The target is a TfoX/Sxy family transcriptional regulator of competence genes from Knoellia remsis, or possibly one domain of it. The site was a methionine-rich face of strands and adjoining loops, with aromatic and basic side chains among them.

Target sequence: MPGVPVRGTMARMAYDEVLAQRVREIVGGDPDVTERKMFGGLGFMFGGSMGVAAASRGALMVRVDPEESEALTARAGVERMEMKGRSMAGWLLVDQSVLEGDAALEEWVERGADFARSLPPKE

Starting minibinder: MYFTKKQIKIILDILFKFAIEKGKDEDSIAYFLYQMKEVMKENPPEEAYRILYNNLSKEMGIPPKEINEVIKEIKKAVN

The two are predicted to dock like this:
Amino acid sequence: MPGVPVRGTMARMAYDEVLAQRVREIVGGDPDVTERKMFGGLGFMFGGSMGVAAASRGALMVRVDPEESEALTARAGVERMEMKGRSMAGWLLVDQSVLEGDAALEEWVERGADFARSLPPKE
Amino acid sequence: MYFTKKQIKIILDILFKFAIEKGKDEDSIAYFLYQMKEVMKENPPEEAYRILYNNLSKEMGIPPKEINEVIKEIKKAVN
Repeated sequence: MPGVPVRGTMARMAYDEVLAQRVREIVGGDPDVTERKMFGGLGFMFGGSMGVAAASRGALMVRVDPEESEALTARAGVERMEMKGRSMAGWLLVDQSVLEGDAALEEWVERGADFARSLPPKE
Repeated sequence: MYFTKKQIKIILDILFKFAIEKGKDEDSIAYFLYQMKEVMKENPPEEAYRILYNNLSKEMGIPPKEINEVIKEIKKAVN
């Protein structure tokens, strides 16, 4: 039979729109902030470097000082981004369960923003 | 076309290296790593390859022909 594509989870990994709006409400007045879509995610750029990104299922990708990343993964729902022995030191994935409260989201967004702003500006 | 789990892992590793070589944007590559993890977690190997290949082509503005040619060469080398 001619193959009709199998129906299923063929959708791209779209970012969580509700989370993105919550992040906008935290950073939306900052003049150095821009948004950039990437692979279905929504990155929030601070001075041209990504500090956080809204990912799928309410997760937040957060850029941190690589020297701090191990200590931060001791927190529940926070993990280092790794695949098959490759790691991106300085990027963490924060689970939606950690971000239900606005104060927690603000803390993680500010942490990513602060680190991104510490980097040399990008055009 | 169906690949073994081992072949899919090799192909996905090579797609990741391709994204690094063509992207050069550290932020985009970090997010692609996240996407690879989630797609591989949620989909069987053959579908994961298809999703990631299409996302890479669209995001990087790379013609499907170019990416597909790289994958064909990889298949030849593995066989």

All structures and binding effects here were computed, not measured, and may be mistaken. Each mutant was compared with the parent, the best binder design up to that point.

## Mutant 1: p.Ala30Pro

Ala30, early in the binder's second helix, rested against target Trp91. With proline there, predicted binding improved, and the mutant became the parent. Pro30 kept Trp91 and also reached target Met88. Proline is often tolerated near the start of a helix, and its ring probably supplied extra nonpolar surface.

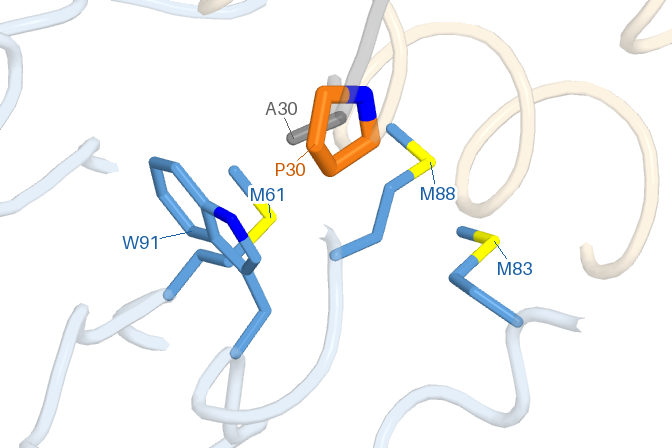
The p.Ala30Pro change near target Met88 and Trp91, with the old side chain gray, the new one orange and target residues blue. Each close-up shows one of several predicted models, with close polar atoms joined by dashes; the description keeps to bonds found in a majority of the models.

## Mutant 2: p.Asp13Glu, p.Gln35Lys, p.Met60Phe

Binder Asp13 had no lasting contact, Gln35 touched target Arg12 and Met13 and hydrogen-bonded to the Phe39 backbone, and Met60 lay against that same phenylalanine. The predicted effect was positive, and all three changes were carried forward.

Glu13 reached target Met83 and Lys84, bonding to the latter's backbone. Lys35 bonded to the target's Met13 backbone, and Phe60 stayed on Phe39. Glutamate's extra length plausibly helped, though the credit could not be divided.

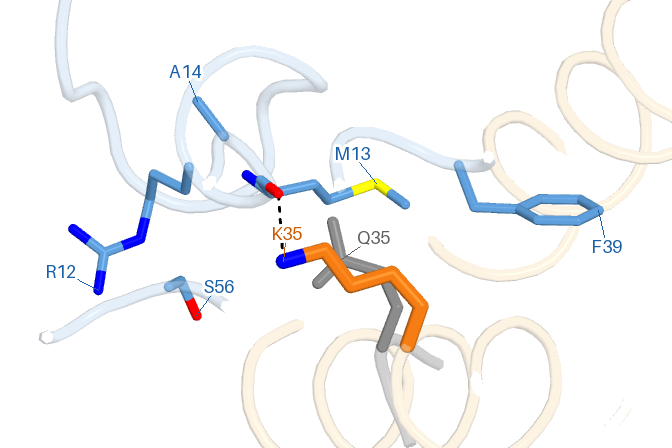
The p.Gln35Lys change near target Arg12, Met13 and Phe39.

## Mutant 3: p.Tyr31Val, p.Arg50Lys, p.Asn55Ala

Binder Tyr31 covered target Met38, Phe39, Gly41, Ala53, Ala55 and Met61. Arg50 had no regular partner, and Asn55 touched target Phe39. This mutant scored below the parent and was dropped.

Val31 met target Met38, Gly40, Met50 and Met61, while Ala55 kept Phe39 and Lys50 stayed free. The binder shifted and its Glu13 left target Met83 and Lys84, which may explain the loss without identifying the change responsible.

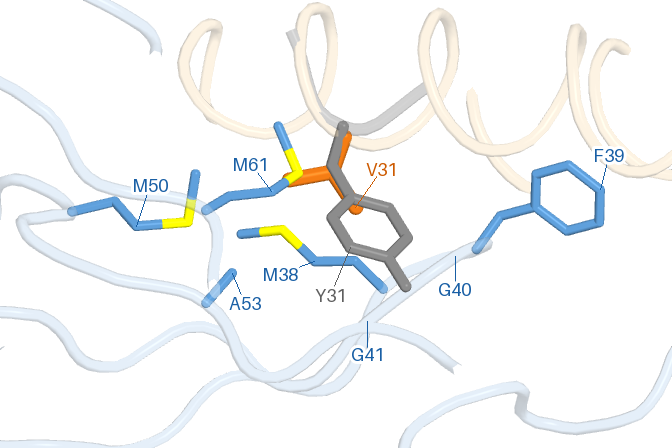
The p.Tyr31Val change among target Met38, Phe39, Met50 and Met61.

## Mutant 4: p.Lys5Asp, p.Tyr31Val

Binder Lys5 made no steady contact, and Tyr31 filled the patch around target Met38, Phe39 and Met61. The pair was computed to be strongly favorable, giving a new parent.

Asp5 also stayed free, while Val31 fitted against target Met38, Phe39, Met50 and Met61. Binder Leu12 gained target Met81, and binder Glu26 formed salt bridges with target Arg63 and Lys122. A smaller side chain may have let the helix settle, and less positive charge may have suited a basic site. Since valine also appeared in mutant 3, its value apparently depended on the accompanying changes.

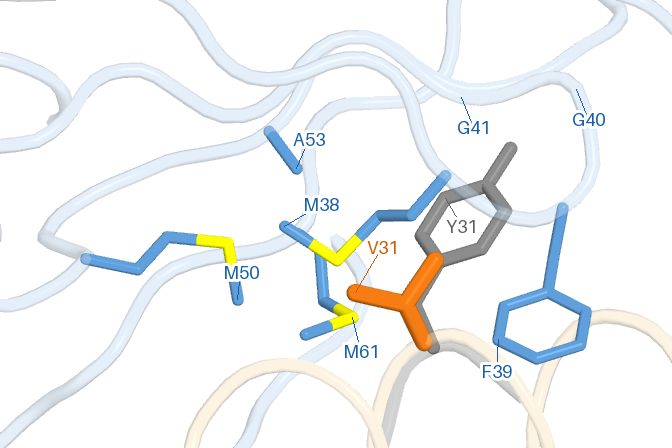
The p.Tyr31Val change with target Met38, Phe39, Met50 and Met61.

## Mutant 5: p.Val39Leu, p.Glu59Ser

Binder Val39 touched target Met13, while Glu59 leaned on target Phe39 and hydrogen-bonded to its backbone. Predicted binding was greatly reduced. Both new residues only grazed that phenylalanine, and the binder moved, loosening its first helix. Serine was probably too short for the backbone bond, though leucine's bulk could also have mattered.

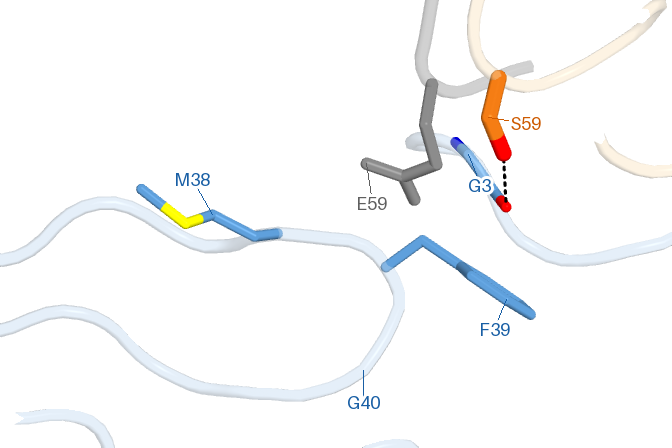
The p.Glu59Ser change beside target Met38, Phe39 and Gly40.

## Mutant 6: p.Leu33Glu, p.Lys35Gln, p.Phe60Tyr

Binder Leu33 sat on target Met81 and Met88, Lys35 bonded to the target's Met13 backbone, and both Lys35 and Phe60 touched target Phe39. The mutant was expected to be a much weaker binder.

In a shifted pose, Glu33 merely brushed target Met83, Tyr60 kept Phe39, and Gln35 bonded to target Phe39, Gly40 and Ser56. Those hydrogen bonds did not compensate, perhaps because a carboxylate was so poorly suited to the methionine patch.

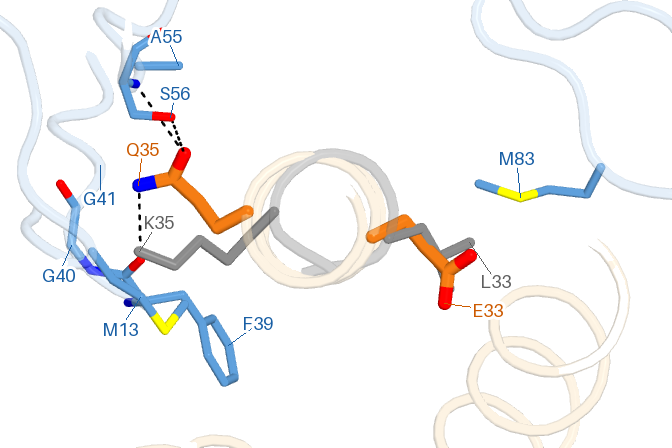
The p.Lys35Gln and p.Leu33Glu changes near target Phe39, Ser56 and Met83.

## Mutant 7: p.Pro30Trp, p.Tyr34Met

Binder Pro30 contacted target Met88 and Trp91. Tyr34 nestled among target Met61, Met81, Met88, Trp91 and Leu93, bonding to the Met81 and Trp91 backbones. The predicted effect was strongly negative.

Trp30 kept proline's partners, but Met34 retained only target Met61, Met81 and Leu93, without hydrogen bonds. Losing tyrosine's ring and hydroxyl was a likely cost, although crowding by tryptophan could not be excluded.

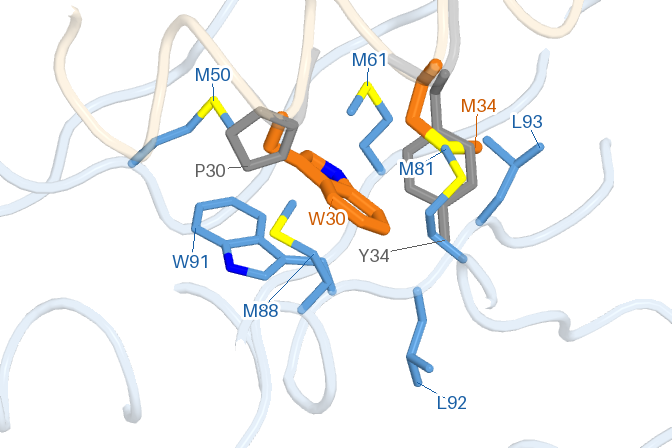
The p.Tyr34Met and p.Pro30Trp changes around target Met61, Met81, Met88 and Trp91.

## Mutant 8: p.Leu12Met, p.Leu33Ile, p.Glu38Asp

Both binder leucines touched target Met81, with Leu33 also on Met88. Glu38 lay against target Met13, hydrogen-bonded to Ser56 and formed a salt bridge with Arg57. These changes were computed to be unfavorable.

Binder Met12 moved to target Met83, Ile33 kept only Met88, and Asp38 kept only Arg57. The chemistry was conserved, so shape and reach probably made the difference.

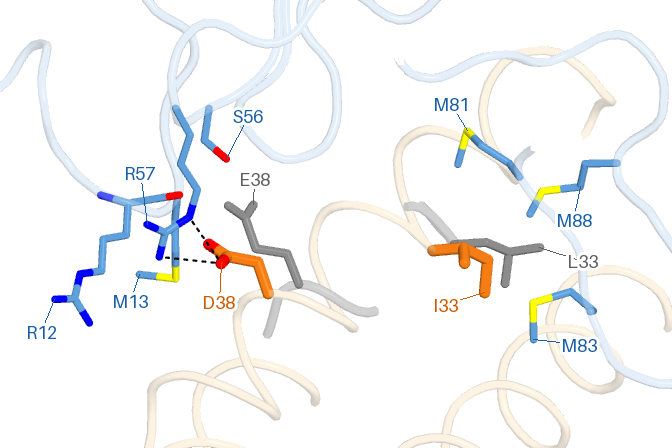
The p.Glu38Asp and p.Leu33Ile changes near target Ser56, Arg57, Met81 and Met88.

## Mutant 9: p.Glu13Gln

Binder Glu13 lay along target Met83 and Lys84 and bonded to the lysine's backbone. The amide version scored far below the parent. Gln13 held no persistent contact despite its similar size. As aspartate had also failed to engage, the position seemed to need both length and negative charge.

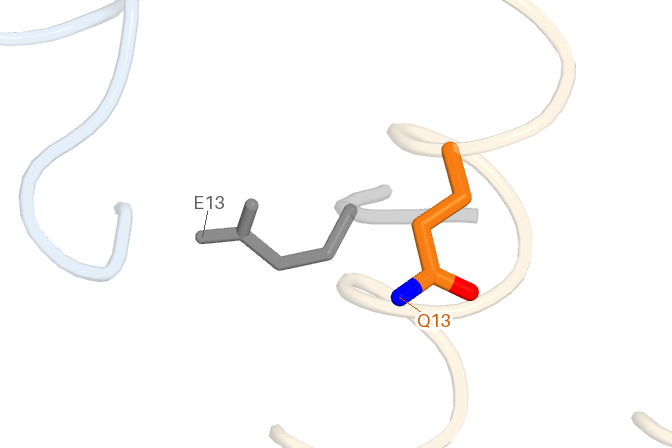
The p.Glu13Gln change, with the old binder overlaid on the new pose and no target residue near enough to draw.

## Mutant 10: p.Phe32Leu, p.Leu33Val, p.Glu59Asp

Binder Phe32 and Glu59 both touched target Phe39, the glutamate also bonding to its backbone, while Leu33 spanned target Met81 and Met88. Predicted binding was reduced. Leu32 and Asp59 preserved their contacts, but Val33 lost target Met81, as isoleucine had. That gap was a plausible cause, though it was not tested alone.

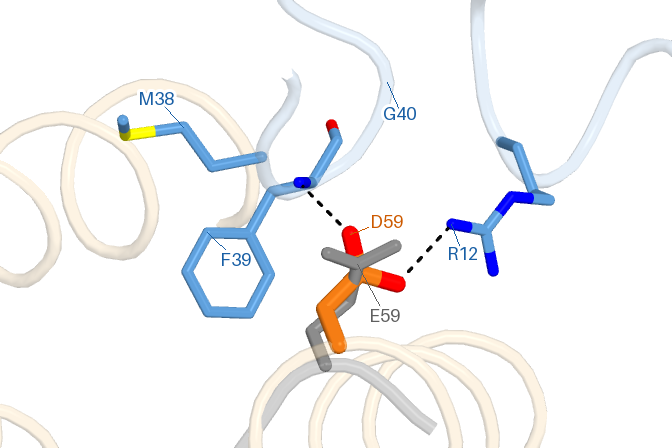
The p.Glu59Asp change beside target Met38, Phe39 and Gly40.

## Mutant 11: p.Leu12Val

Leu12, on the binder's first helix, rested on target Met81. Shortening it had a large negative predicted effect. Val12 met target Arg86 instead, and in the altered pose binder Glu13 traded target Met83 and Lys84 for a salt bridge with Arg86. Leucine's fit to Met81 apparently helped hold this helix in register.

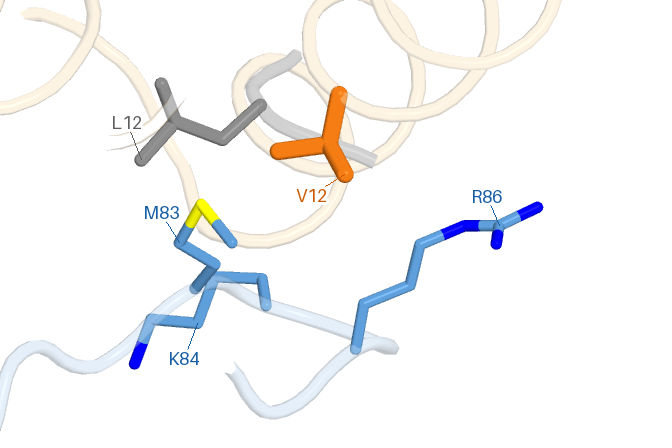
The p.Leu12Val change near target Met83, Lys84 and Arg86, with the old binder overlaid on the new pose.

## Mutant 12: p.Lys35Ile

Binder Lys35 touched target Phe39 and hydrogen-bonded to the Met13 backbone. This mutant was expected to be a weaker binder. Ile35 kept the nonpolar contact but had no side-chain donor, so the missing hydrogen bond was the likely cost.

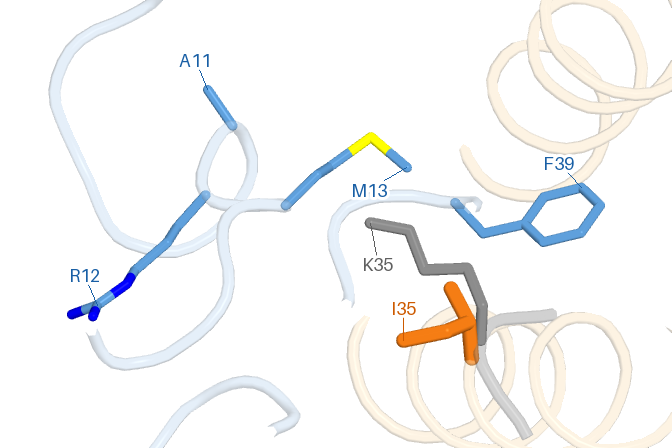
The p.Lys35Ile change near target Met13 and Phe39.

## Mutant 13: p.Asp25Ile

Asp25, in the binder loop before the second helix, formed a salt bridge with target Arg36. The change was computed to be highly unfavorable. Ile25 found no stable partner, the binder shifted, and its Leu12 and Glu13 lost their hold on target Met81 and Met83. The charge pair probably helped orient the whole binder.

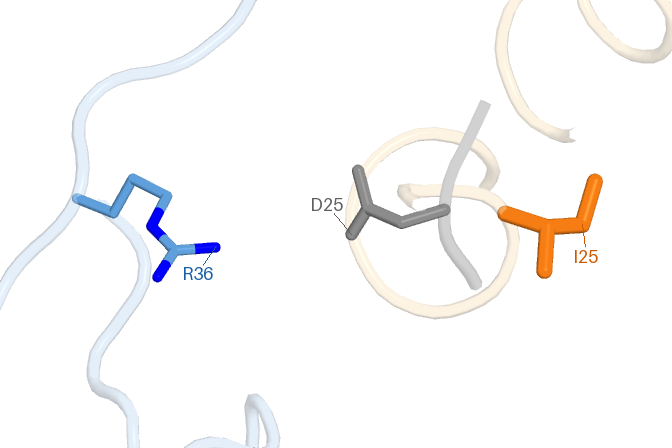
The p.Asp25Ile change beside target Arg36.

## Mutant 14: p.Leu12Val, p.Glu38Val

Binder Leu12 contacted target Met81, and Glu38 engaged target Met13, Ser56 and Arg57. The mutant fell far below the parent in predicted binding. Val12 moved to target Met83, and Val38 touched Arg57 without any polar bond. Because p.Leu12Val alone had been very costly, the share due to position 38 remained unclear.

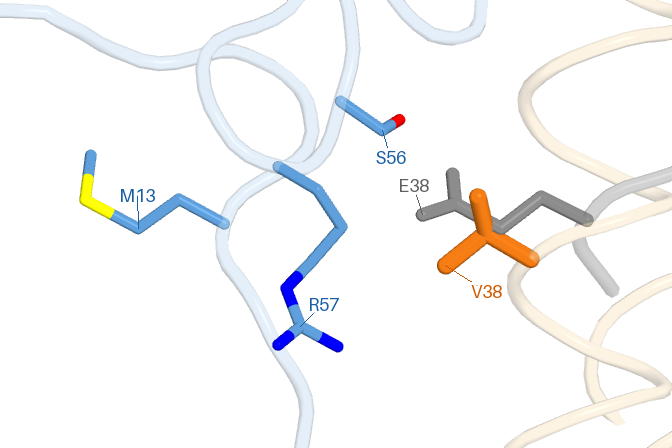
The p.Glu38Val change near target Met13, Ser56 and Arg57.

## Mutant 15: p.Leu12Phe, p.Tyr34Glu

Binder Leu12 lay on target Met81, and Tyr34 occupied the pocket including target Met61, Met81, Trp91 and Leu93. Predicted binding dropped sharply. The binder moved, Phe12 went to target Arg86 and Met88, and Glu34 only skimmed the pocket. A charge probably suited that nonpolar lining poorly, and phenylalanine may have been too bulky.

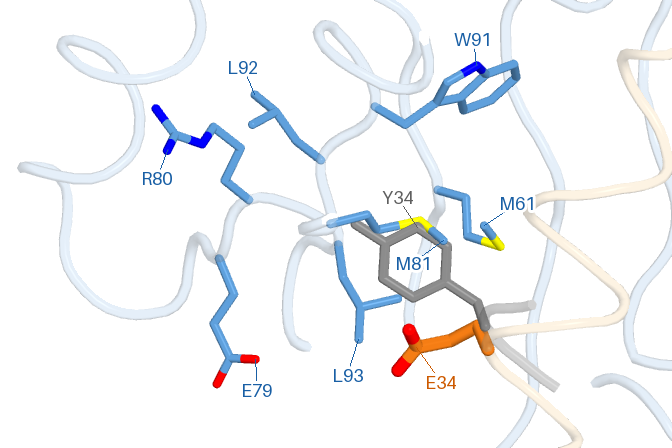
The p.Tyr34Glu change near target Met61, Met81, Trp91 and Leu93.

## Mutant 16: p.Glu26Asp, p.Phe32Asp

Binder Glu26 formed salt bridges with target Arg63 and Lys122, and Phe32 leaned against target Phe39. A much weaker binder was expected from this pair. In the displaced pose, Asp26 had no steady partner and Asp32 scarcely met target Phe39 and Gly40. Shorter reach at 26 and lost nonpolar surface at 32 could each have contributed.

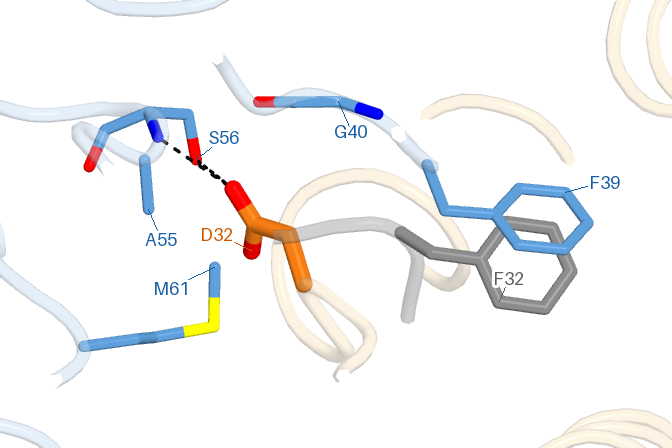
The p.Phe32Asp change near target Phe39 and Gly40, with the old binder overlaid on the new pose.

## Mutant 17: p.Glu26Ala

Here the binder's Glu26, paired with target Arg63 and Lys122, was changed alone. The predicted effect was strongly negative. Ala26 made no lasting contact and the binder shifted. Binder Asp25 picked up target Lys122 without rescuing the result, suggesting that a long acidic side chain was needed at 26 itself.

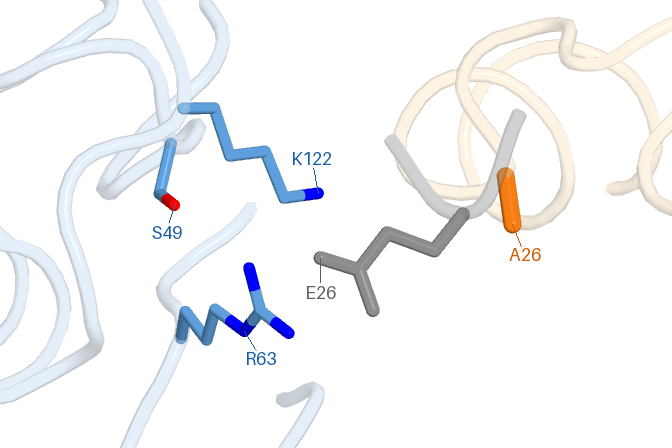
The p.Glu26Ala change near target Ser49, Arg63 and Lys122.

## What the target favored

The best design was mutant 4, carrying p.Lys5Asp, p.Asp13Glu, p.Ala30Pro, p.Tyr31Val, p.Gln35Lys and p.Met60Phe. It scored far above the starting design, with a confidently predicted interface.

Final sequence: MYFTDKQIKIILEILFKFAIEKGKDEDSIPVFLYKMKEVMKENPPEEAYRILYNNLSKEFGIPPKEINEVIKEIKKAVN

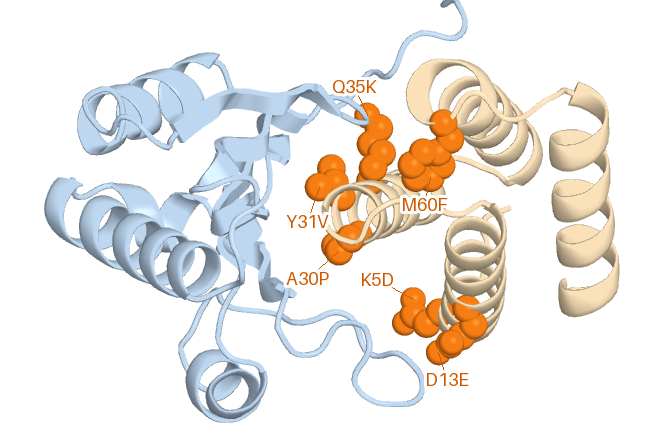
The final complex, with the target pale blue, the binder pale orange and side chains that differ from the start as orange spheres.

The predictions favored a closely fitted nonpolar center on the binder: Pro30 against target Met88 and Trp91, Leu12 and Leu33 on target Met81, and Tyr34 combining packing with backbone hydrogen bonds. Binder Val31, Phe32 and Phe60 covered target Phe39, although valine helped only in one combination.

Around that center, they favored acidic binder residues with enough reach: Glu13 at target Lys84, Asp25 at Arg36 and Glu26 at Arg63 and Lys122, each supported by a single change, as was the donor Lys35 at the target's Met13 backbone. Binder Glu38 at target Ser56 and Arg57, and Glu59 at the Phe39 backbone, had support only from combined changes.

The predictions argued against neutralizing or shortening these acids, putting charge at binder positions 32 to 34, or reshaping the leucines that met target Met81.